Substitutions in a minibinder against a bacterial 16S rRNA methyltransferase

The target is bacterial 16S rRNA (uracil(1498)-N(3))-methyltransferase, which methylates a uracil in the RNA of the small ribosomal subunit. The site is largely helical and rich in arginine, with some acidic residues and little nonpolar surface.

Target sequence: MSRSETRIHLPGPLSAGTTINAPDETVRHLRARRLRAGDALTVFDGKGGEYAARVDTLERRDARLTLTEHRLRESEPPRPFLLLQGVAKGDRMDFAVQKGVELGMTRMIPVITARSTVRLGDERAARRRAHWERVAISACEQCGRNRIPRIDTPCTLETAWSMTADHSGVVLDPDGGTSISDLPAPDGGIALLVGPEGGLSNGEVEEAAGQGFARLALGPRILRAETAGIAALTLLQARFGDLARGDRTF

Starting minibinder, 67 residues: STDENFRRAVAYLRRLVRRAKAGEIDEDEVEDKLIDAIQEEGPENFTDFQINLLLRYVDYFLEEDDE

Co-folded model of the target and the binder:
């Protein structure tokens, strides 16, 4: 996101040429950033494309916005990137969501693994999913994505395997594996399995391999799980996605 | 640093939430006090992501199960 223009997610339907009353959440975001009448902003509904907008009025509890132009700009990666993320504690999970969005994940499946230190009953699972979706929205506002990645409800690894069928799987293995350079090219999407802060058990890595996941090694130093996940997603996006397109030849 | 400012704001928000759950302030006051604190510190002392996340944390912390 450019520091010169605020980006705000606003659920649809949106239409260029209309003036709307901002929802309470939006009013709070505009006030917190000290926007004023006449200021420009960008609005997106999370389902693609964005709108140029202007603040007409901004009061303590009320704001009106005029949407002026619909733009078909997108920042999505060229293929599905599915992140199977071992559920981590609080801020560490939020970080994984934030950085996954920035690095182009298109979907996250939170998985409860052997070394996950949190337990989630059904009600808490739904609340955590909703929270992680809010983190993903905030990351899209910052990084310029107009499509909100899907965040699934937490599930077991056994359940998650059925959702990876159309993806080439990768699992990080600190005991060794293929280099990023030697991974076979994916036929469809990519699924990356990352453990919680305590990592995956050896049994979980072997189970992923039995599902056809390639074991990936990330250099000679031991990486913490949160570092390893980011590094792996970066390398996969560089090789099979869009991060190597940093040149402004377009 | 913006990271220190964010951590202080999260800590302040948790205190506001505790007071609201104790009935000392209304839940609506939590959001207003958080916004006032961000404005007092100066929004430029936070990243846009941090401000957005703080505001989304309000509902999350209020709904958090204490058990």
């Amino acid at each position: 996101m450019s520091r010169s223009e605020t980006r705000i997610h606003l659920p649809g339907p949106l239409s260029a040429g209309t003036t709307i009353n901002a929802p309470d959440e939006t009013v709070r975001h505009l006030r917190a950033r000290r926007l004023r009448a006449g200021d420009a902003l960008t609005v997106f509904d999370g389902k693609g494309g964005e709108y140029a907008a202007r603040v007409d009025t901004l009061e303590r509890r009320d704001a009106r916005l005029t949407l002026t132009e619909h733009r078909l700009r997108e920042s999505e990666p060229p293929r599905p990137f599915l992140l199977l993320q071992g559920v981590a504690k609080g801020d560490r999970m939020d970080f994984a969501v934030q950085k996954g969005v920035e690095l182009g994940m298109t979907r996250m499946i939170p998985v409860i693994t052997a070394r996950s230190t949190v337990r989630l009953g059904d009600e808490r699972a739904a609340r955590r999913r909703a929270h992680w979706e809010r983190v993903a929205i905030s990351a899209c506002e910052q990084c310029g994505r107009n499509r909100i990645p899907r965040i699934d409800t937490p599930c077991t690894l056994e359940t998650a395997w059925s959702m990876t069928a159309d993806h080439s799987g990768v699992v990080l293995d600190p005991d060794g594996g293929t280099s990023i350079s030697d991974l076979p090219a994916p036929d469809g999407g990519i699924a990356l399995l990352v453990g919680p802060e305590g990592g995956l058990s050896n049994g979980e890595v072997e189970e992923a391999a039995g599902q056809g996941f390639a074991r990936l090694a990330l250099g000679p130093r031991i990486l913490r799980a949160e570092t390893a996940g980011i590094a792996a997603l970066t390398l996969l996006q560089a090789r099979f996605g869009d991060l190597a397109r940093g040149d402004r030849t377009f | 640093s913006t990271d220190e400012n964010f951590r202080r704001a999260v800590a302040y928000l948790r205190r506001l939430v505790r007071r609201a759950k104790a009935g000392e302030i209304d839940e609506d006051e939590v959001e207003d006090k958080l916004i006032d604190a961000i404005q007092e510190e100066g929004p430029e002392n936070f990243t846009d992501f941090q401000i957005n996340l703080l505001l989304r944390y309000v509902d999350y912390f209020l709904e958090e199960d204490d058990e």

The binder's second helix lies against target Arg28, Arg31 and Ala32, and its third helix extends across target His29, Arg33 and the helical stretch from Arg128 to Gln142. Every structure and binding effect described here is computed rather than measured. Each design modifies the reference, meaning the best design so far, and is compared with it.

1. The substitution p.Leu55Asn leaves the modelled likelihood of binding about the same. In binder helix 3, leucine rests against target Arg28 and His29. Asparagine loses His29 but stays against Arg28 and hydrogen-bonds to it through the binder backbone, so a nonpolar side chain seems unnecessary here. The starting design remains the reference.

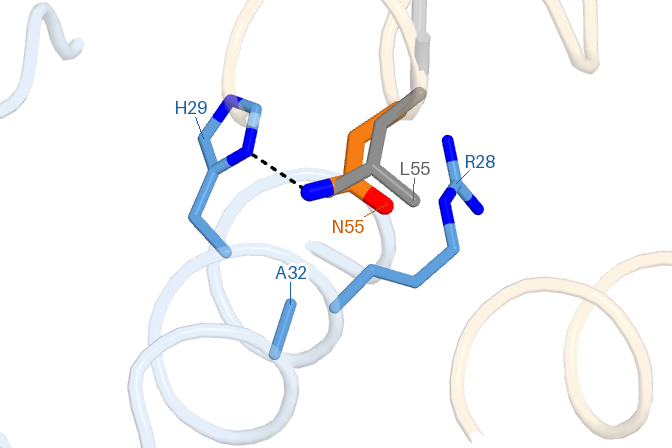
The p.Leu55Asn site, with the old side chain in gray, the new one in orange and target Arg28, His29 and Ala32 in blue. Each close-up shows one of several predicted models, with close polar atoms joined by dashes; some don't hold up in repeat predictions, and the text doesn't count them.

2. With p.Ile38Val, the design is about as likely to bind, by the model. Isoleucine in binder helix 2 sits against target Ala32, which valine, one carbon shorter, hardly reaches. This small nonpolar contact appears to contribute little, and the substitution is not kept.

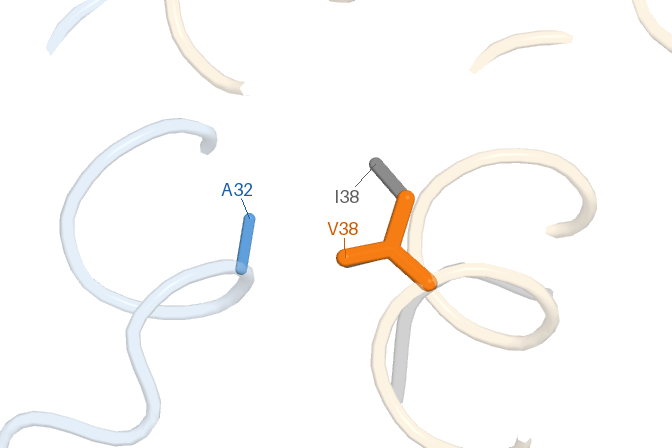
Binder p.Ile38Val beside target Ala32.

3. The pair p.Gln39Ser/p.Arg56Tyr makes binding less likely in the model. In the reference, binder Gln39 hydrogen-bonds to the backbone of target Arg31, while binder Arg56 forms salt bridges with target Glu25 and Glu141 and a hydrogen bond with Ser138. The variant cannot be placed reliably on the target, so its contacts are unknown. Losing a positive charge between two glutamates is a plausible cost, but the effects of the substitutions cannot be separated. Both are dropped.

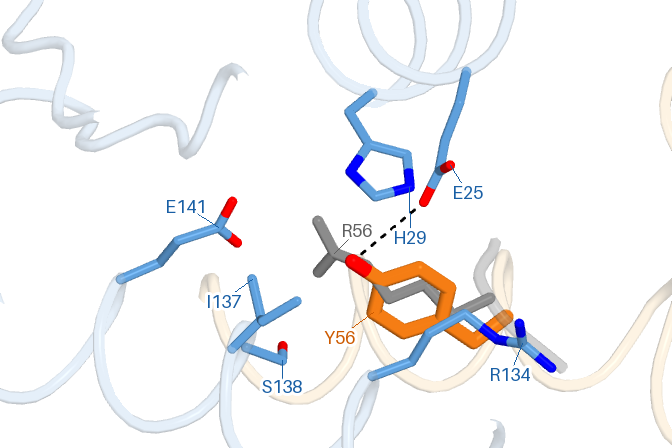
Binder p.Arg56Tyr with target Glu25, His29, Arg134, Ile137, Ser138 and Glu141.

4. The p.Asn52Gly design is far more likely to bind, by the model. Asparagine in binder helix 3 lies against target His29 and Ser138 and hydrogen-bonds to Arg33 and Glu141. Glycine only grazes this surface, while the backbone of binder Asp48 gains a hydrogen bond to target Arg33. Although glycine usually destabilizes a helix, removing the side chain may let this one settle against the target without crowding or burying polar groups. This design becomes the reference.

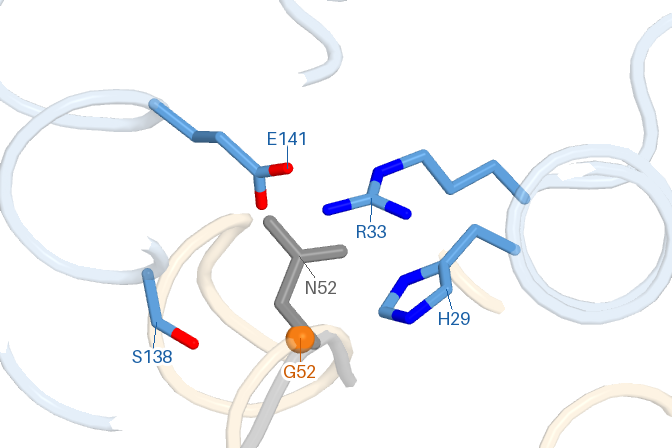
Binder p.Asn52Gly among target His29, Arg33, Ser138 and Glu141.

5. For p.Pro43Asp/p.Glu63Gln, the model finds binding less likely. Pro43, in the binder loop before helix 3, nestles against target Arg33 and Arg34, whereas aspartate merely brushes Ala32. At binder position 63, a marginal contact with target Arg127 becomes a backbone hydrogen bond. Loss of proline's packing and rigidity may be responsible, though neither substitution is tested alone. The reference stands.

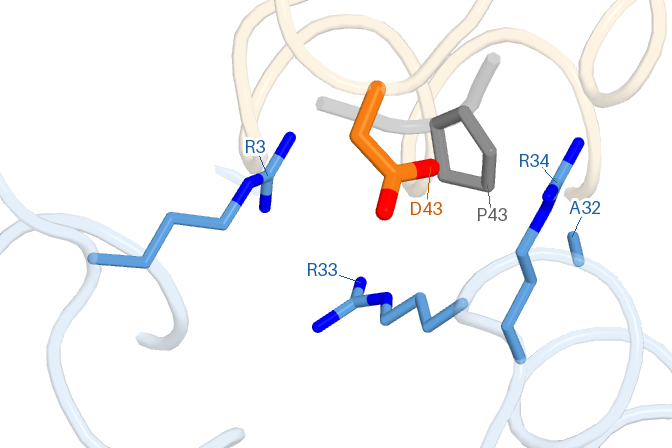
Binder p.Pro43Asp with target Arg3, Ala32, Arg33 and Arg34.

6. Combining p.Gln39Glu/p.Gly52Ser gives a design predicted to be far less likely to bind. Binder Glu39 gives up the hydrogen bond to the backbone of target Arg31 and forms a salt bridge with Arg34. Binder Ser52 hydrogen-bonds to target Ser138 and Glu141, but the backbone bond from binder Asp48 to target Arg33 disappears. Design 4 suggests that refilling position 52 is the costly change, although this pair alone cannot establish it. Neither is kept.

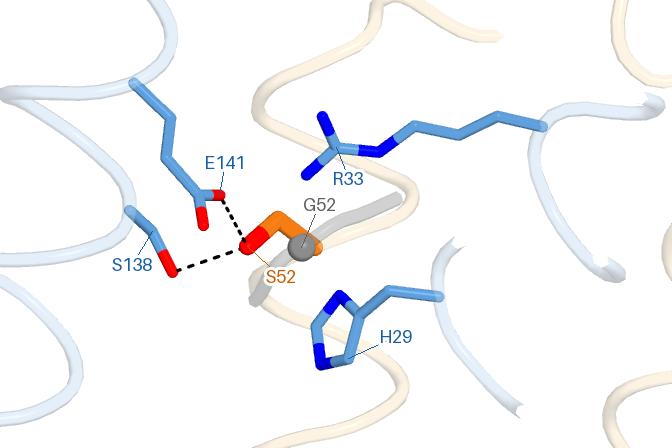
Binder p.Gly52Ser facing target His29, Arg33, Ser138 and Glu141.

7. With p.Asp26Thr/p.Tyr57Lys, binding is more likely, by the model. Binder position 26 lies in a loop and has no lasting target contact as either residue. In binder helix 3, Tyr57 hydrogen-bonds to target Asp94 and leans on His131, and lysine replaces these contacts with a salt bridge to Asp94. Charge pairing is the more evident explanation, but an indirect contribution from binder Thr26 is not excluded. Both enter the reference.

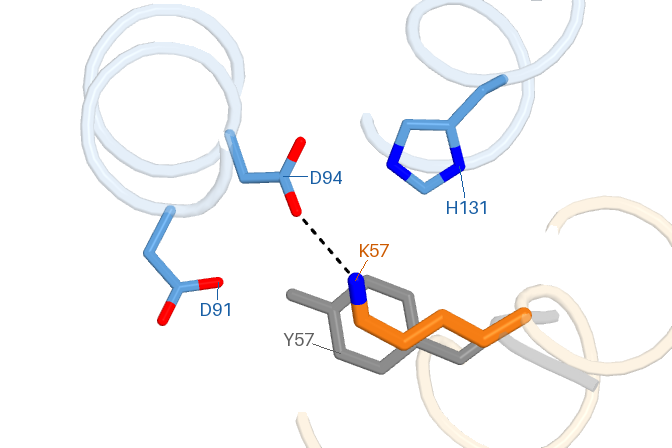
Binder p.Tyr57Lys near target Asp91, Asp94 and His131.

8. The pair p.Phe6Tyr/p.Glu41Val makes no appreciable difference to the predicted chance of binding. These binder positions, in helices 1 and 2 respectively, have no persistent contact with the target before or after substitution, which fits the outcome. The reference is unchanged.

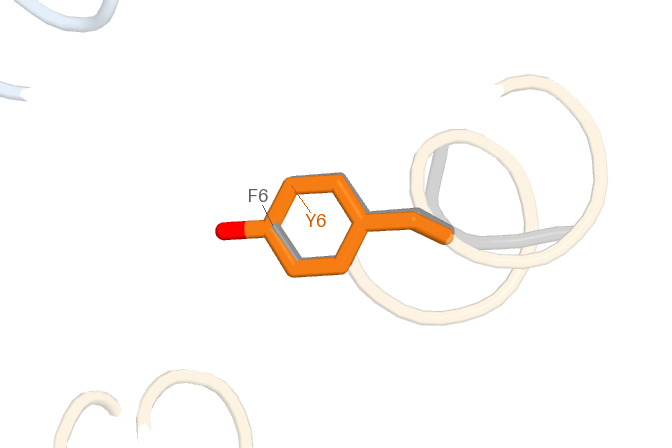
Binder p.Phe6Tyr, with no target residue near enough to be drawn.

9. A design carrying p.Asp48Ala/p.Phe49Ser is much less likely to bind, by the model. Phe49, in binder helix 3, fills a patch formed by target Gln98, Val135, Ser138, Ala139 and Gln142. Serine hydrogen-bonds to the glutamines but leaves the nonpolar Val135 and Ala139. Binder Ala48 rests on target Gln142, which aspartate only skims in the reference. Lost aromatic packing probably dominates, although the removal of a negative charge near target Arg33 may also count. Both substitutions are discarded.

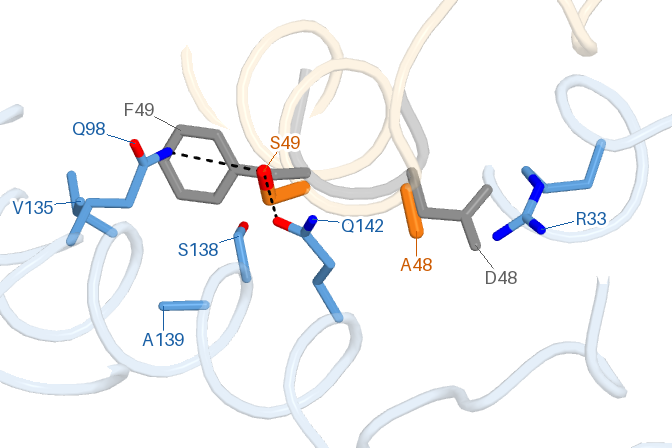
Binder p.Asp48Ala/p.Phe49Ser with target Arg33, Gln98, Val135, Ser138, Ala139 and Gln142.

10. The substitution p.Ile38Arg sharply lowers the modelled likelihood of binding. Isoleucine in this reference scarcely meets target Ala32. Arginine hydrogen-bonds to that residue's backbone but brings its positive charge close to target Arg34, and binder Phe49 loses its packing against target Val135 and Ala139. Repulsion and added bulk plausibly disturb the interface well beyond the substituted position. Binder Ile38 stays.

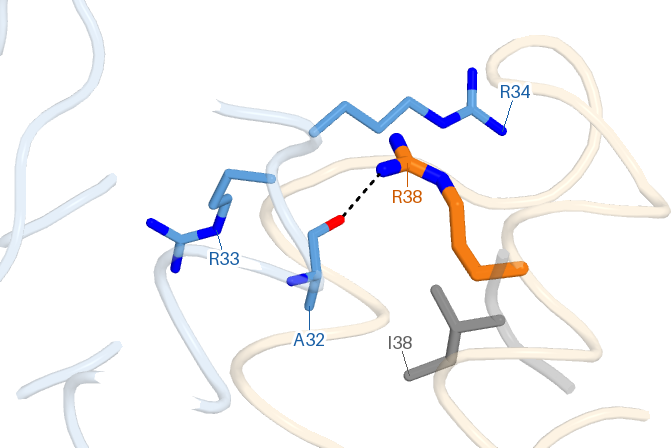
Binder p.Ile38Arg alongside target Ala32, Arg33 and Arg34.

11. With p.Gly52Gln, the model rates binding far less likely. Where glycine makes only glancing contacts, glutamine presses against target Glu141 and hydrogen-bonds to it, while the backbone of binder Leu53 loses its bond to target Ser138. As with asparagine and serine, a polar contact here apparently cannot repay the space the side chain takes up. The reference keeps Gly52.

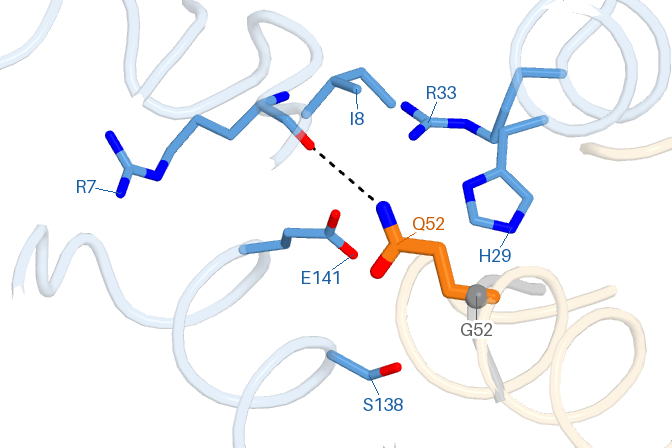
Binder p.Gly52Gln with target residues including His29, Arg33, Ser138 and Glu141.

12. The p.Glu31Tyr design is more likely to bind, by the model. Glutamate in binder helix 2 both lies against target Arg28 and forms a salt bridge with it. Tyrosine keeps the packing, and binder Asp28 takes over the salt bridge. The arginine thus gains an aromatic neighbor without losing an acidic partner, which may explain the improvement. This design is the new reference.

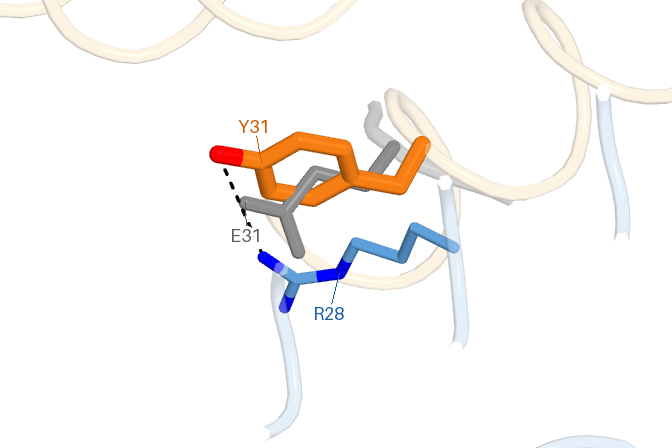
Binder p.Glu31Tyr next to target Arg28.

13. For p.Leu53Tyr/p.Tyr60Ala, binding is predicted to be about as likely as before. In binder helix 3, Tyr53 preserves leucine's contacts with target Val135 and Ser138 and adds a hydrogen bond to Asp94. Binder Ala60 still touches target His131 but gives up Arg127 and Arg128. A gain may offset a loss, or both changes may matter little. Neither is carried forward.

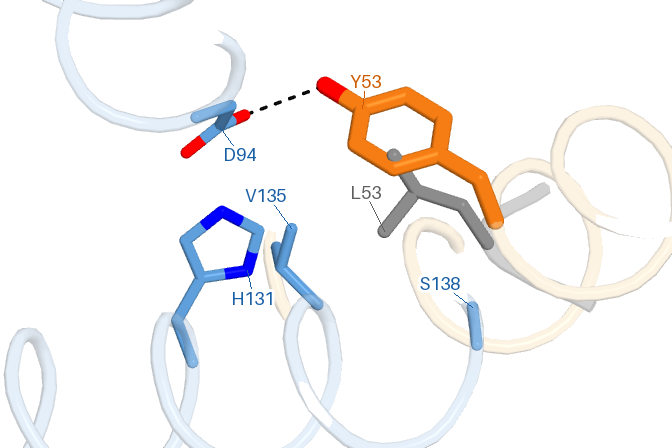
Binder p.Leu53Tyr with target Asp94, His131, Val135 and Ser138.

14. The substitution p.Tyr60Phe leaves the design about equally likely to bind in the model. Tyrosine lies against target Arg127 and His131 and hydrogen-bonds to Arg128, whereas phenylalanine simply rests against Arg128 and His131. The hydroxyl therefore seems dispensable. The reference retains Tyr60.

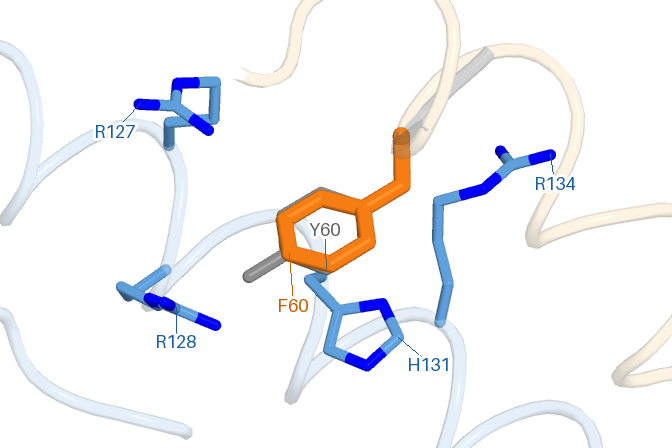
Binder p.Tyr60Phe near target Arg127, Arg128, His131 and Arg134.

15. With p.Asp32Ser/p.Leu55Ile, the modelled chance of binding is essentially unchanged. Binder position 32, in helix 2, trades salt bridges with target Arg31 and Arg60 for a hydrogen bond to Arg60. Binder position 55 shifts its packing from target His29 to Arg28 and Ala32. A new salt bridge between binder Asp28 and target Arg60 may compensate for those lost. The pair is not adopted.

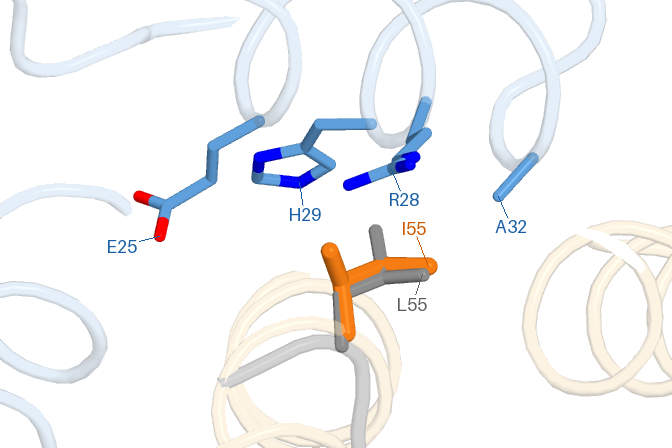
Binder p.Leu55Ile with target Glu25, Arg28, His29 and Ala32.

16. The p.Asp48Glu design is about as likely to bind as the reference, by the model. Either acid, early in binder helix 3, contacts target Arg33 and Gln142 and forms a salt bridge with the arginine. The extra methylene seems to be accommodated without benefit, and binder Asp48 remains.

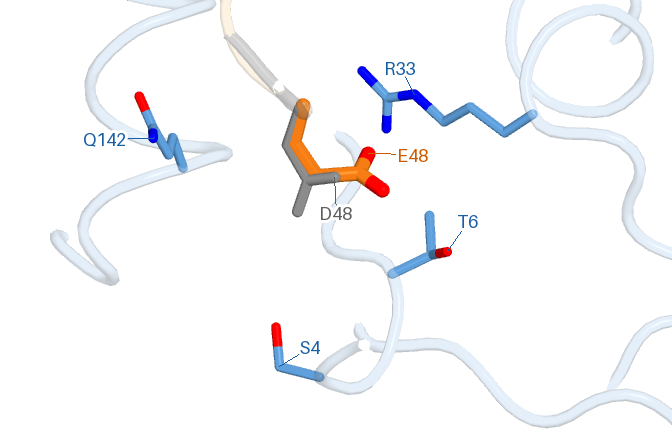
Binder p.Asp48Glu among target Ser4, Thr6, Arg33 and Gln142.

17. On its own, p.Gln39Glu has little effect on the predicted likelihood of binding. This residue of binder helix 2 again exchanges its hydrogen bond to the backbone of target Arg31 for a salt bridge with Arg34, apparently an even trade. The result points to binder Ser52 as the main liability in design 6, although the reference has changed in between. The substitution is not kept.

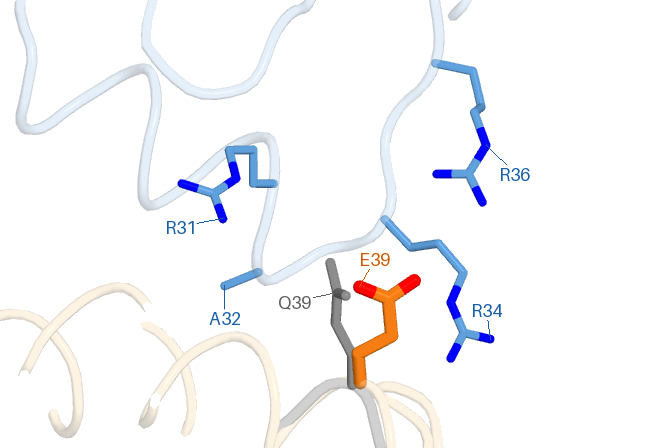
Binder p.Gln39Glu beside target Arg31, Ala32, Arg34 and Arg36.

The best overall is design 12, which carries p.Asp26Thr/p.Glu31Tyr/p.Asn52Gly/p.Tyr57Lys. By the model, it is far more likely to bind than the starting design, and its interface is predicted with confidence.

Final sequence: STDENFRRAVAYLRRLVRRAKAGEITEDEVYDKLIDAIQEEGPENFTDFQIGLLLRKVDYFLEEDDE

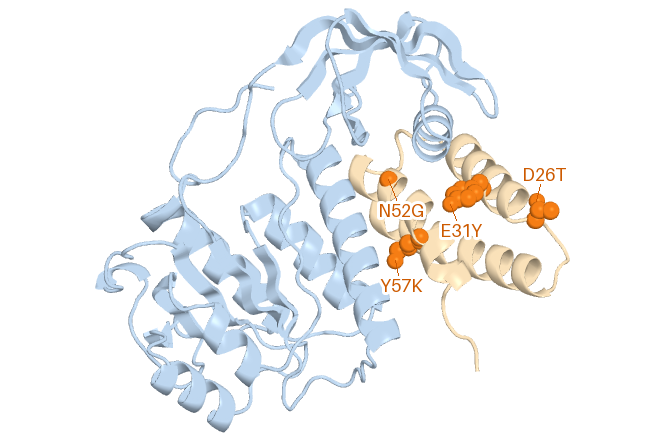
The whole final complex, with the target in pale blue, the binder in pale orange and side chains that differ from the start as orange spheres.

Against this target, the predictions favor a closely fitting third helix, most clearly one with glycine at binder position 52. Around it, they favor an aromatic ring at binder position 49 for the patch containing target Val135 and Ala139, arginine at 56 between target Glu25 and Glu141, lysine at 57 opposite target Asp94, and proline in the loop at 43. Those four preferences are inferred from paired substitutions and are less certain. On binder helix 2, the model prefers tyrosine at 31 against target Arg28, with an acidic binder residue nearby to pair with its charge.

Binder positions 32, 53, 55 and 60 tolerate the replacements tried, some only tested in pairs, while 38 accepts valine and 39 and 48 accept glutamate. The predictions argue against a bulky positive residue at binder position 38, near target Arg34, and against giving up the aromatic packing at binder position 49 or the free space at 52 in return for extra hydrogen bonds.